# Designing a minibinder against a RimJ/RimL family N-acetyltransferase

The target is a protein N-acetyltransferase of the RimJ/RimL family, from Chitinophagaceae.

Target sequence: MASTFPVLYTQRLMLRQLHTDDLPALLKYVNNPHITDNIVNFPYPYLEYHAVHRLSYVYQGFVKKSHYVFAMIFRDAEPEELVGEVSLHLNGTGSVAEIGYWIGEPFWGQGITTEAVEAVIRFGFEKLALASIFAECHVDNKGSERVLVRNHMVKQEDKNSVAKYIIHNPAKA

Starting binder sequence: MKLNLTPEEAKELVDAFIKEFNRLFKKMKKGDKEALKKNLKLVKIAFKVQEEILKQHPDLYDN

Here is the predicted structure of the unmutated complex.
């Protein structure tokens, strides 16, 4: 139970840990400059060794409880295919996390990322007892910013063309 | 196969996986295709044993 990676369900999605079997989908969707230009540490071109290294990063995160990387899977997909990720990256005290996300370009504009982010925010507050969650995105990335606004995150001061958003755990008054 | 590990042995095993992932990554960046195959195989093994390691030692890296 506590030793297994959490599985979260939404209306359309299953969110589970990245698997080694997700490697083909990871290479297919991330090898896209519209994705990599907006995500730190996602190089372009995105090569197989980058994806293998990402799997080791995912392993280290859960073993150390330092970051949780959820694969986004449509519940009705056969075969299963990763279409995106939502991740929490905890600070050193485990009280605050940064949330990050990406979704494959064919799936943009459908509210899917908003749905996934909502579930991961709830997990962070309810299961990890985080005090707050923040996100950063480039000010020109309106799609990413819309996800944060729809999740009721509150914009902070812009710095160097980066918008920062935060949401506080309502259970930690 | 089932192993009874002390917390110290479990941590050393996990640390050894991570150290080797990093070593192989440096080789993969230089185009070493055998390092890529080895790293992928090792990552698969690490994921397979992860649940058992954390069942035995759920607080392995707690501060």
């Amino acid at each position: 139970m506590a030793s297994t990676f959490p599985v979260l369900y939404t209306q359309r999605l299953m969110l589970r840990q990245l698997h080694t079997d997700d490697l083909p989908a990871l290479l297919k969707y991330v090898n896209n400059p519209h994705i990599t230009d907006n995500i730190v540490n996602f190089p372009y071109p995105y090569l197989e060794y980058h994806a293998v290294h990402r799997l080791s990063y995912v392993y280290q995160g859960f073993v150390k409880k330092s970051h949780y990387v959820f694969a986004m899977i449509f519940r009705d997909a056969e075969p299963e295919e990763l279409v995106g990720e939502v991740s929490l990256h905890l600070n050193g005290t485990g009280s605050v996390a940064e949330i990050g996300y990406w979704i494959g370009e064919p799936f943009w504009g459908q509210g899917i990322t908003t749905e996934a982010v909502e579930a991961v925010i709830r997990f962070g507050f309810e299961k990890l007892a985080l005090a707050s969650i923040f996100a950063e995105c480039h000010v020109d990335n309106k799609g990413s910013e819309r996800v944060l606004v729809r999740n009721h995150m509150v914009k902070q001061e812009d710095k160097n063309s980066v918008a920062k958003y935060i949401i506080h755990n309502p259970a930690k008054a | 196969m089932k192993l009874n590990l002390t917390p110290e042995e479990a941590k050393e095993l996990v640390d050894a996986f991570i150290k080797e992932f990093n070593r192989l990554f440096k080789k993969m960046k230089k185009g070493d295709k055998e390092a890529l195959k080895k790293n992928l195989k090792l990552v698969k093994i690490a994921f397979k044993v992860q649940e058992e390691i954390l069942k035995q030692h759920p607080d392995l890296y707690d501060n």

All structures and changes in binding described here are computed predictions, not measurements.

## Variant 1: K44F and Q50V

On the binder's second helix, Lys44 rests against target Thr20, and Gln50 against target Tyr59, Phe62 and Val63. If K44F and Q50V are introduced, predicted binding is severely impaired, so the starting sequence remains the working design. Phe44 meets target Leu23, Val50 has no stable partner, and the binder shifts, with three first-helix residues losing contacts on the target's Tyr59 or Val63. Valine may be too short to replace glutamine, although either substitution could be responsible.

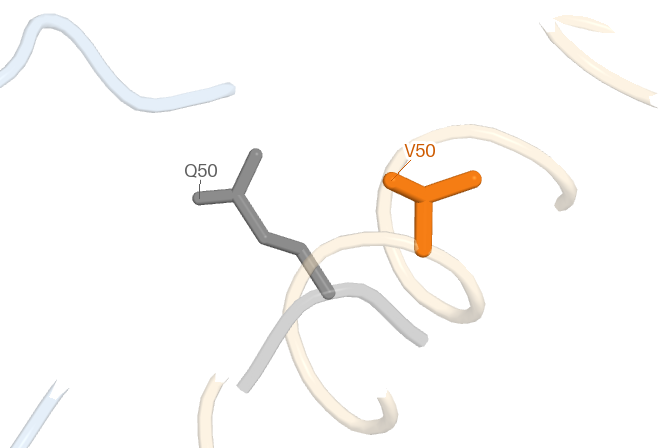
Q50V, with the old binder overlaid on the new pose and no target residue near enough to draw; close-ups show old side chains in gray, new ones in orange and target residues in blue. These views use one predicted model apiece and draw its polar contacts as dashes; a bond that most other predictions lack is treated as absent in the text.

## Variant 2: V14M and L36Y

Val14, on the binder's first helix, touches target Val63, while Leu36, on the second, touches target Glu48 and Tyr49. The predicted verdict on V14M with L36Y is a large loss. Met14 keeps its partner, and Tyr36 adds a hydrogen bond to the target's Glu48 and contact with its Val52. These contacts do not explain the loss, though both replacements are bulkier.

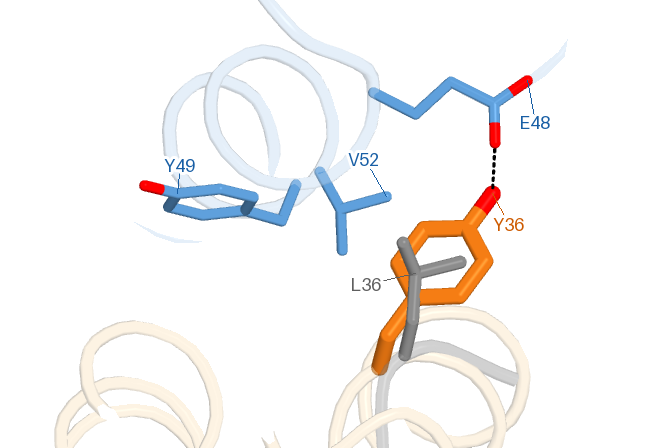
L36Y beside target Glu48, Tyr49 and Val52.

## Variant 3: F21Q and K29Q

In the first helix, Phe21 lies against target Ser56 and Tyr59, and Lys29 against target Tyr49. The F21Q/K29Q variant is predicted to bind less well. Gln21 trades aromatic packing for hydrogen bonds to target Ser56 and Gln60, while Gln29 still touches target Tyr49. The cost could come from losing either the ring or the charge.

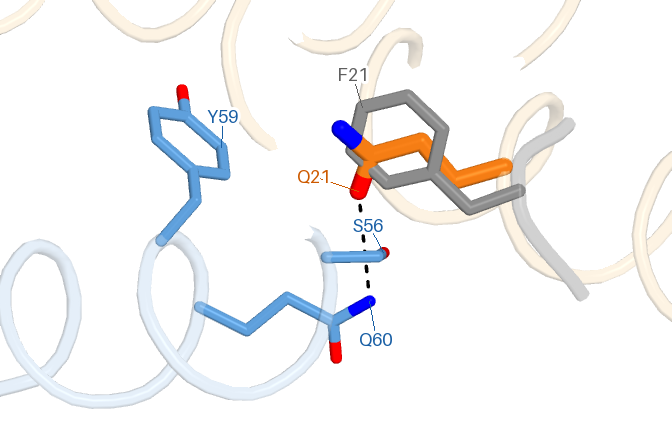
F21Q with target Ser56, Tyr59 and Gln60.

## Variant 4: V14K and I18V

Binder Val14 and Ile18, a helical turn apart, contact target Val63 and Gln60 respectively. Under V14K and I18V, the modelled interaction is disfavoured. Both positions keep their partners, but two second-helix contacts with target Leu55 and Ser56 disappear as others form. A charge beside the target's valine may be unwelcome, or the shorter Val18 may fill its space less well.

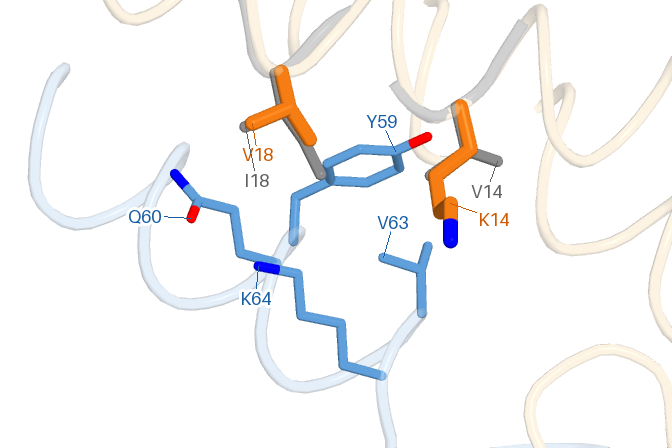
V14K and I18V near target Tyr59, Gln60, Val63 and Lys64.

## Variant 5: V14T and L60V

Binder Val14 touches target Val63, whereas Leu60, in the binder's terminal loop, has no lasting target contact. In the prediction, the V14T/L60V variant looks like a better binder, and it becomes the working design. Thr14 touches both Val63 and Tyr59 of the target, and binder Ile18 also reaches that tyrosine. Val60 stays off the interface. Threonine, similar to valine in size and branching, is the likelier contributor, but its effect is not isolated.

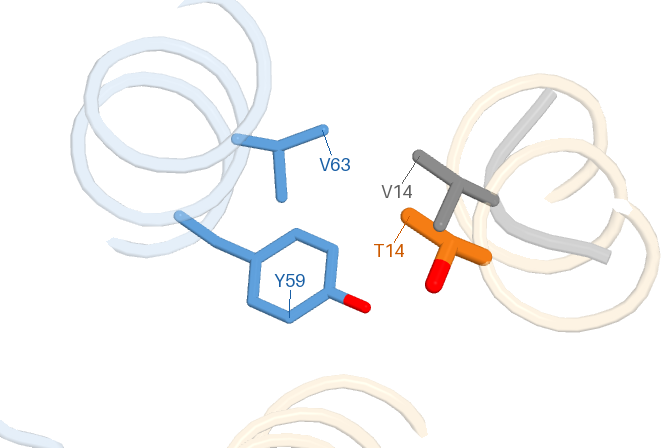
V14T next to target Tyr59 and Val63.

## Variant 6: F25L and D59E

Phe25, in the first helix, lies against target Tyr49 and His53; the binder's loop residue Asp59 only grazes target Ser3. If F25L and D59E are introduced, binding is expected to weaken. Leu25 keeps only the histidine contact, and Glu59 has no stable partner. A flat ring plausibly suits these aromatic neighbours better than leucine does.

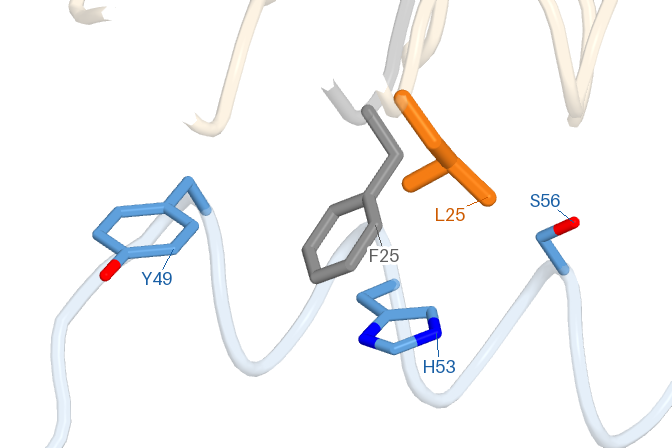
F25L with target Tyr49, His53 and Ser56.

## Variant 7: I18Y and K29Y

Binder Ile18 now contacts target Tyr59 and Gln60, and Lys29 contacts target Tyr49. For I18Y with K29Y, the computed verdict is a large loss. Tyr29 keeps its partner. Tyr18 retains target Gln60 and hydrogen-bonds to target Lys64, but both it and binder Thr14 lose target Tyr59. The large ring may disrupt the close fit around that tyrosine.

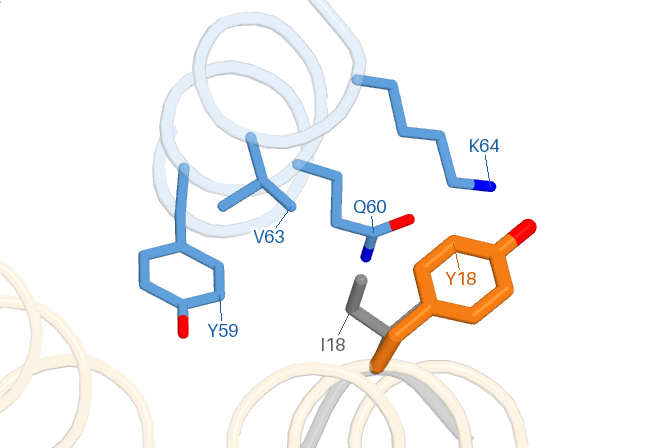
I18Y among target Tyr59, Gln60, Val63 and Lys64.

## Variant 8: N39Y

Asn39, on the binder's second helix, touches target Val52. The N39Y variant is predicted to bind more weakly. Tyr39 keeps that contact and also packs against and hydrogen-bonds to target His53 and Ser56. The contacts offer no explanation, and this single substitution shows that more of them need not mean a better design.

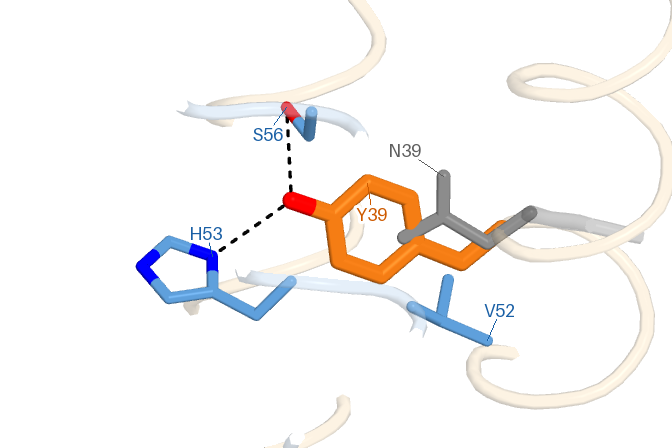
N39Y with target Val52, His53 and Ser56.

## Variant 9: F21Y and Q50R

Binder Phe21 contacts target Ser56 and Tyr59, and Gln50 contacts target Tyr59 and Phe62. Under F21Y and Q50R, the predicted interaction is essentially unaffected, and the working design stands. Tyr21 leaves target Tyr59 and hydrogen-bonds to target His53. Arg50 keeps its packing and hydrogen-bonds to the target's Gln17 and Tyr59 backbone. Packing lost elsewhere, on target Leu23, Tyr49 and Val52, may offset these bonds.

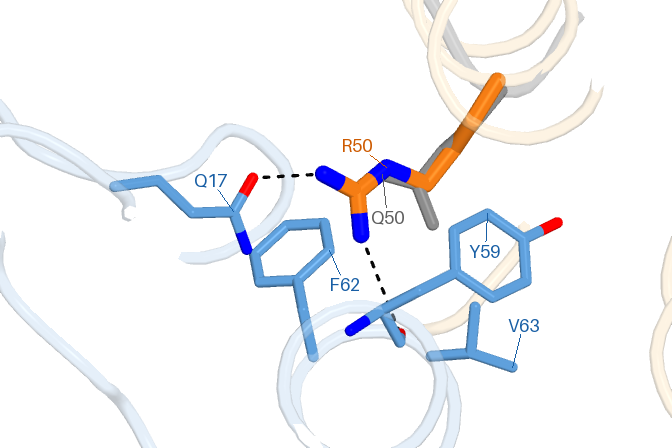
Q50R with target Gln17, Tyr59, Phe62 and Val63.

## Variant 10: V43L

Val43, midway along the binder's second helix, sits against target Leu55 and Ser56. The V43L variant looks like a stronger binder in the model and becomes the working design. Leu43 keeps both partners. Elsewhere, binder Ile18 reaches target Val63 and binder Asn22 hydrogen-bonds to target Gln60, although binder Phe21 loses target Ser56. Leucine probably fills the space more fully, and it also favours a helix more than valine does.

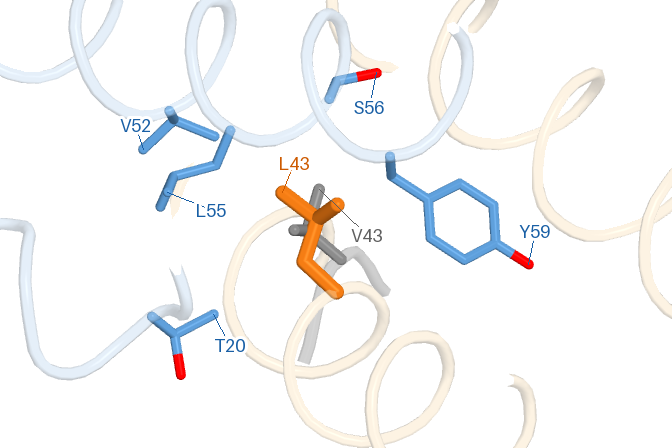
V43L amid target Thr20, Val52, Leu55, Ser56 and Tyr59.

## Variant 11: F21Q and L36V

Binder Phe21 now touches only target Tyr59, while Leu36 touches target Glu48, Tyr49 and Val52. If F21Q and L36V are introduced, predicted binding improves, and both are carried forward. Gln21 hydrogen-bonds to target Ser56 and Gln60 while staying against Tyr59. Val36 keeps target Glu48 and Tyr49, though binder Phe25 and Lys29 lose that tyrosine.

F21Q also appeared in variant 3, where it lost the Tyr59 contact. Retaining it may matter, but the accompanying substitution and the background both differ, so glutamine cannot take sole credit.

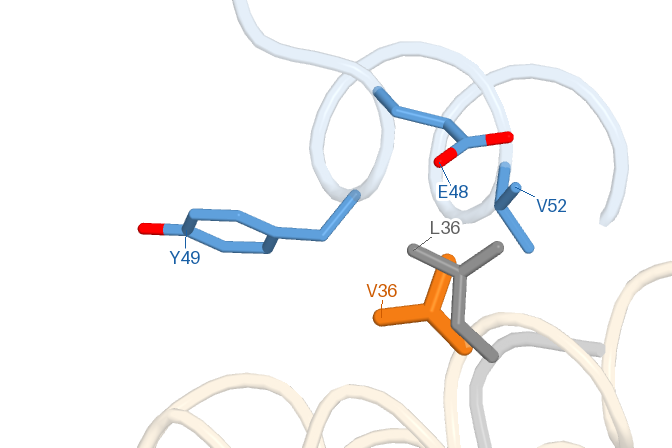
L36V beside target Glu48, Tyr49 and Val52.

## Variant 12: I18L

Binder Ile18 spans target Tyr59, Gln60 and Val63. The predicted verdict on I18L is a large loss. Leu18 no longer reaches target Val63, and neighbouring binder Gln21 loses its hydrogen bond to target Gln60. Because the two side chains are isomers, the site appears to select for shape, favouring isoleucine's branch close to the backbone.

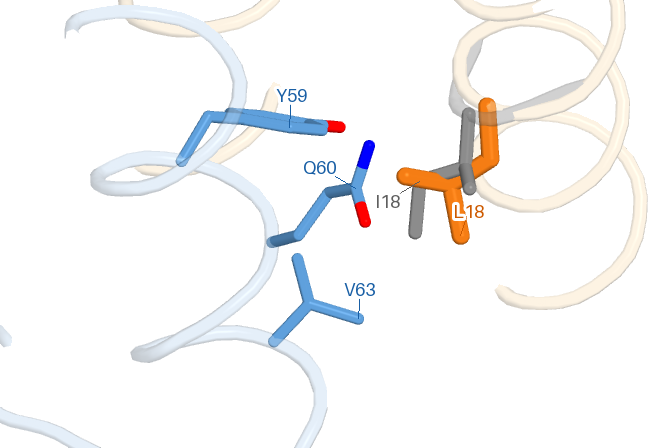
I18L with target Tyr59, Gln60 and Val63.

## Variant 13: F17V and Y61R

Phe17, in the first helix, only brushes target Tyr59, and Tyr61, in the binder's terminal loop, rests on target Val63. The F17V/Y61R variant is expected to bind far more weakly. Val17 contacts target Tyr59, but binder Ile18 loses it, and Gln21 loses its bond to target Ser56. Arg61 leaves target Val63 and merely skims the like-charged target Lys65. Either lost ring may have helped hold this end of the interface together.

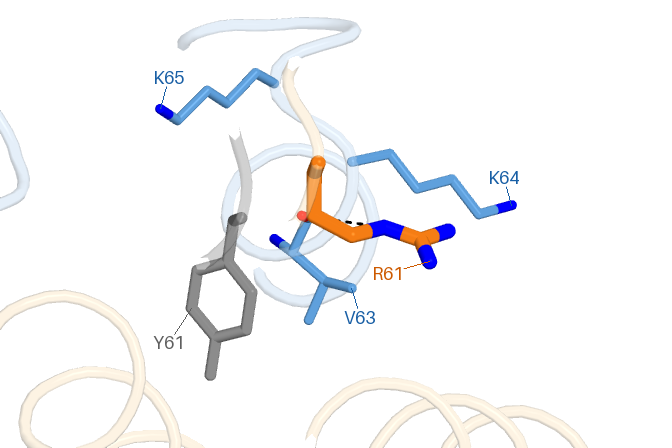
Y61R near target Val63, Lys64 and Lys65.

## Variant 14: N22M and A46M

Asn22, on the first helix, hydrogen-bonds to target Gln60, and Ala46, on the second, touches target Tyr59. Under N22M and A46M, the computed interaction is strongly disfavoured. Met22 cannot maintain the bond. Met46 still touches the tyrosine, but binder Gln21 no longer does, and Ile18 loses target Val63. The missing bond, crowding at the tyrosine, or both could account for the result.

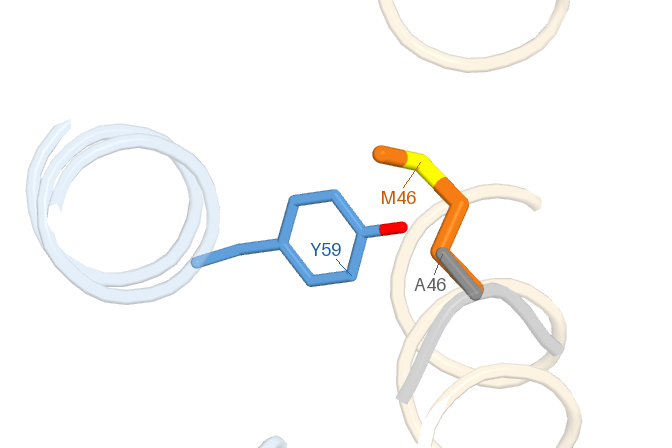
A46M against target Tyr59.

## Variant 15: L43F

Binder Leu43 contacts target Leu55 and Ser56. In the prediction, the L43F variant looks like a poorer binder than the working design. Phe43 keeps the target's Leu55 but exchanges Ser56 for Tyr59, and binder Gln21 loses its bond to that serine. Together with variant 10, this suggests a space that valine underfills and a rigid ring fits awkwardly.

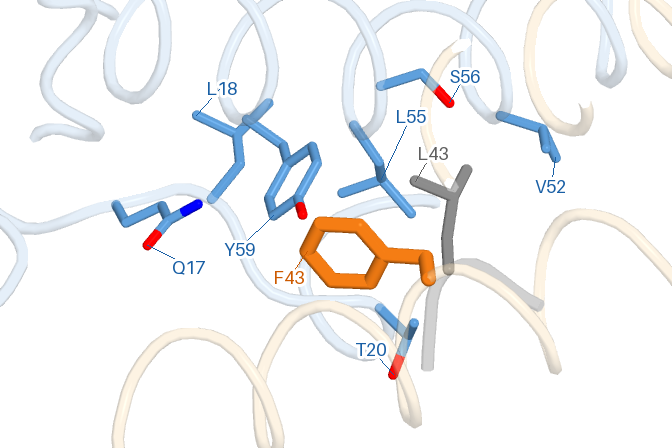
L43F amid target Gln17, Leu18, Thr20, Val52, Leu55, Ser56 and Tyr59.

## Variant 16: I18L and D59N

Binder Ile18 contacts target Tyr59, Gln60 and Val63, while the binder's Asp59 has no stable partner. If I18L and D59N are introduced, predicted binding is severely impaired. Asn59 stays clear of the target, and the same Val63 contact and Gln60 hydrogen bond vanish as in variant 12. I18L is probably enough to explain the loss.

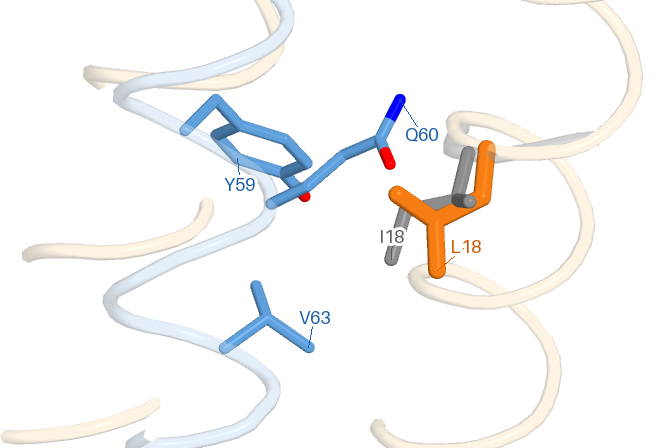
I18L beside target Tyr59, Gln60 and Val63.

## Variant 17: F47Y

Phe47, on the second helix, lies against target Gln17, Thr20 and Tyr59. The computed verdict on F47Y is neutral, and it is not adopted. Tyr47 gives up target Gln17, adds His19 and Leu55, and hydrogen-bonds to the target backbone at Leu55 and Tyr59. Those bonds may only repay the cost of stripping water from the hydroxyl.

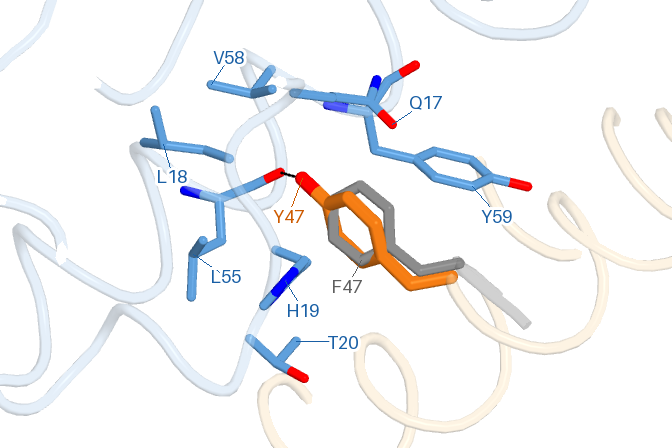
F47Y with target Gln17, Leu18, His19, Thr20, Leu55, Val58 and Tyr59.

## Variant 18: K44L and Q50M

Binder Lys44 touches target Thr20, and Gln50 touches target Tyr59. The K44L/Q50M variant is predicted to bind much less well. Met50 keeps the tyrosine, but Leu44 moves to target Val52 and the binder repositions, shedding first-helix contacts with target Tyr59 and Val63. As in variant 1, making both positions hydrophobic shifts the pose, which suggests that at least one polar residue helps set the alignment.

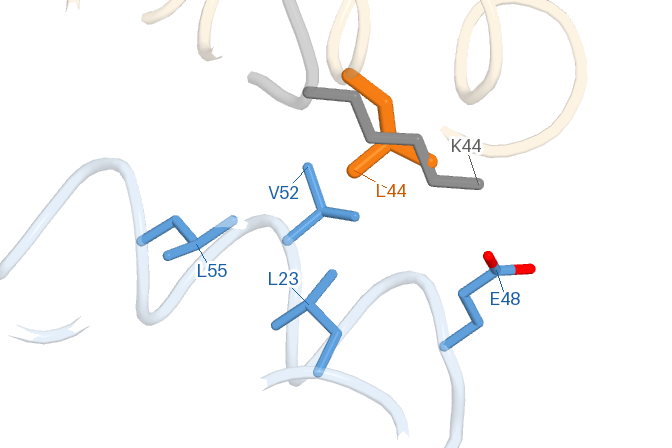
K44L with target Leu23, Glu48, Val52 and Leu55, the old binder overlaid on the new pose.

## Variant 19: Q21L and V36T

Binder Gln21 hydrogen-bonds to target Ser56 and Gln60 and touches Tyr59, while Val36 contacts target Glu48 and Tyr49. Under Q21L and V36T, the modelled interaction is strongly disfavoured. Leu21 touches the serine and glutamine without bonding to them, Thr36 scarcely reaches target Tyr49, and the pose shifts. A nonpolar group now faces polar partners and a hydroxyl replaces a packing methyl; either may loosen the fit.

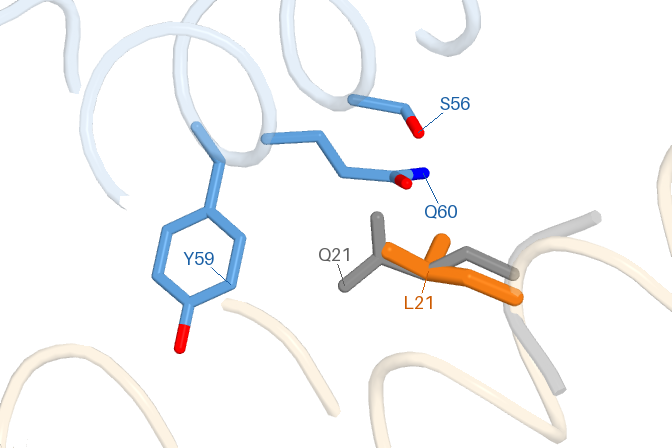
Q21L with target Ser56, Tyr59 and Gln60.

## The final design

The best design is variant 11, which carries V14T, F21Q, L36V, V43L and L60V. It is predicted to bind far better than the start, and its interface is modelled with confidence.

Final sequence: MKLNLTPEEAKELTDAFIKEQNRLFKKMKKGDKEAVKKNLKLLKIAFKVQEEILKQHPDVYDN

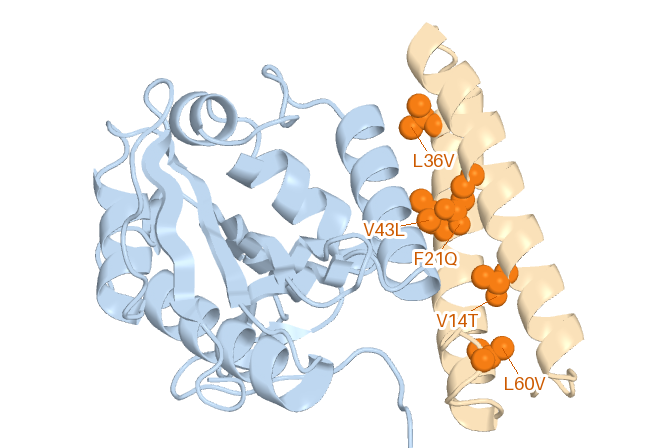
The final complex, with the target in pale blue, the binder in pale orange and side chains that differ from the start as orange spheres.

## What this target wants from a binder

The predictions favour two binder helices fitted closely against the target helix running from Glu48 to Val63. Target Tyr59 is the hub, touched by binder Ile18, Gln21, Ala46, Phe47 and Gln50. Single substitutions give the clearest preferences: isoleucine over leucine at binder position 18, leucine over valine or phenylalanine at 43, and asparagine over tyrosine at 39. Position 47 accepts phenylalanine or tyrosine.

Paired substitutions give more tentative guidance. They favour amides at binder positions 21 and 22 to hydrogen-bond with target Ser56 and Gln60, small branched residues at 14 and 36, alanine at 46, and aromatic rings at 17, 25 and 61.

The predictions argue against making binder positions 44 and 50 hydrophobic together, and against adding bulk merely to gain contacts, particularly where it disturbs the packing around target Tyr59 and Val63 or the neighbouring hydrogen bonds.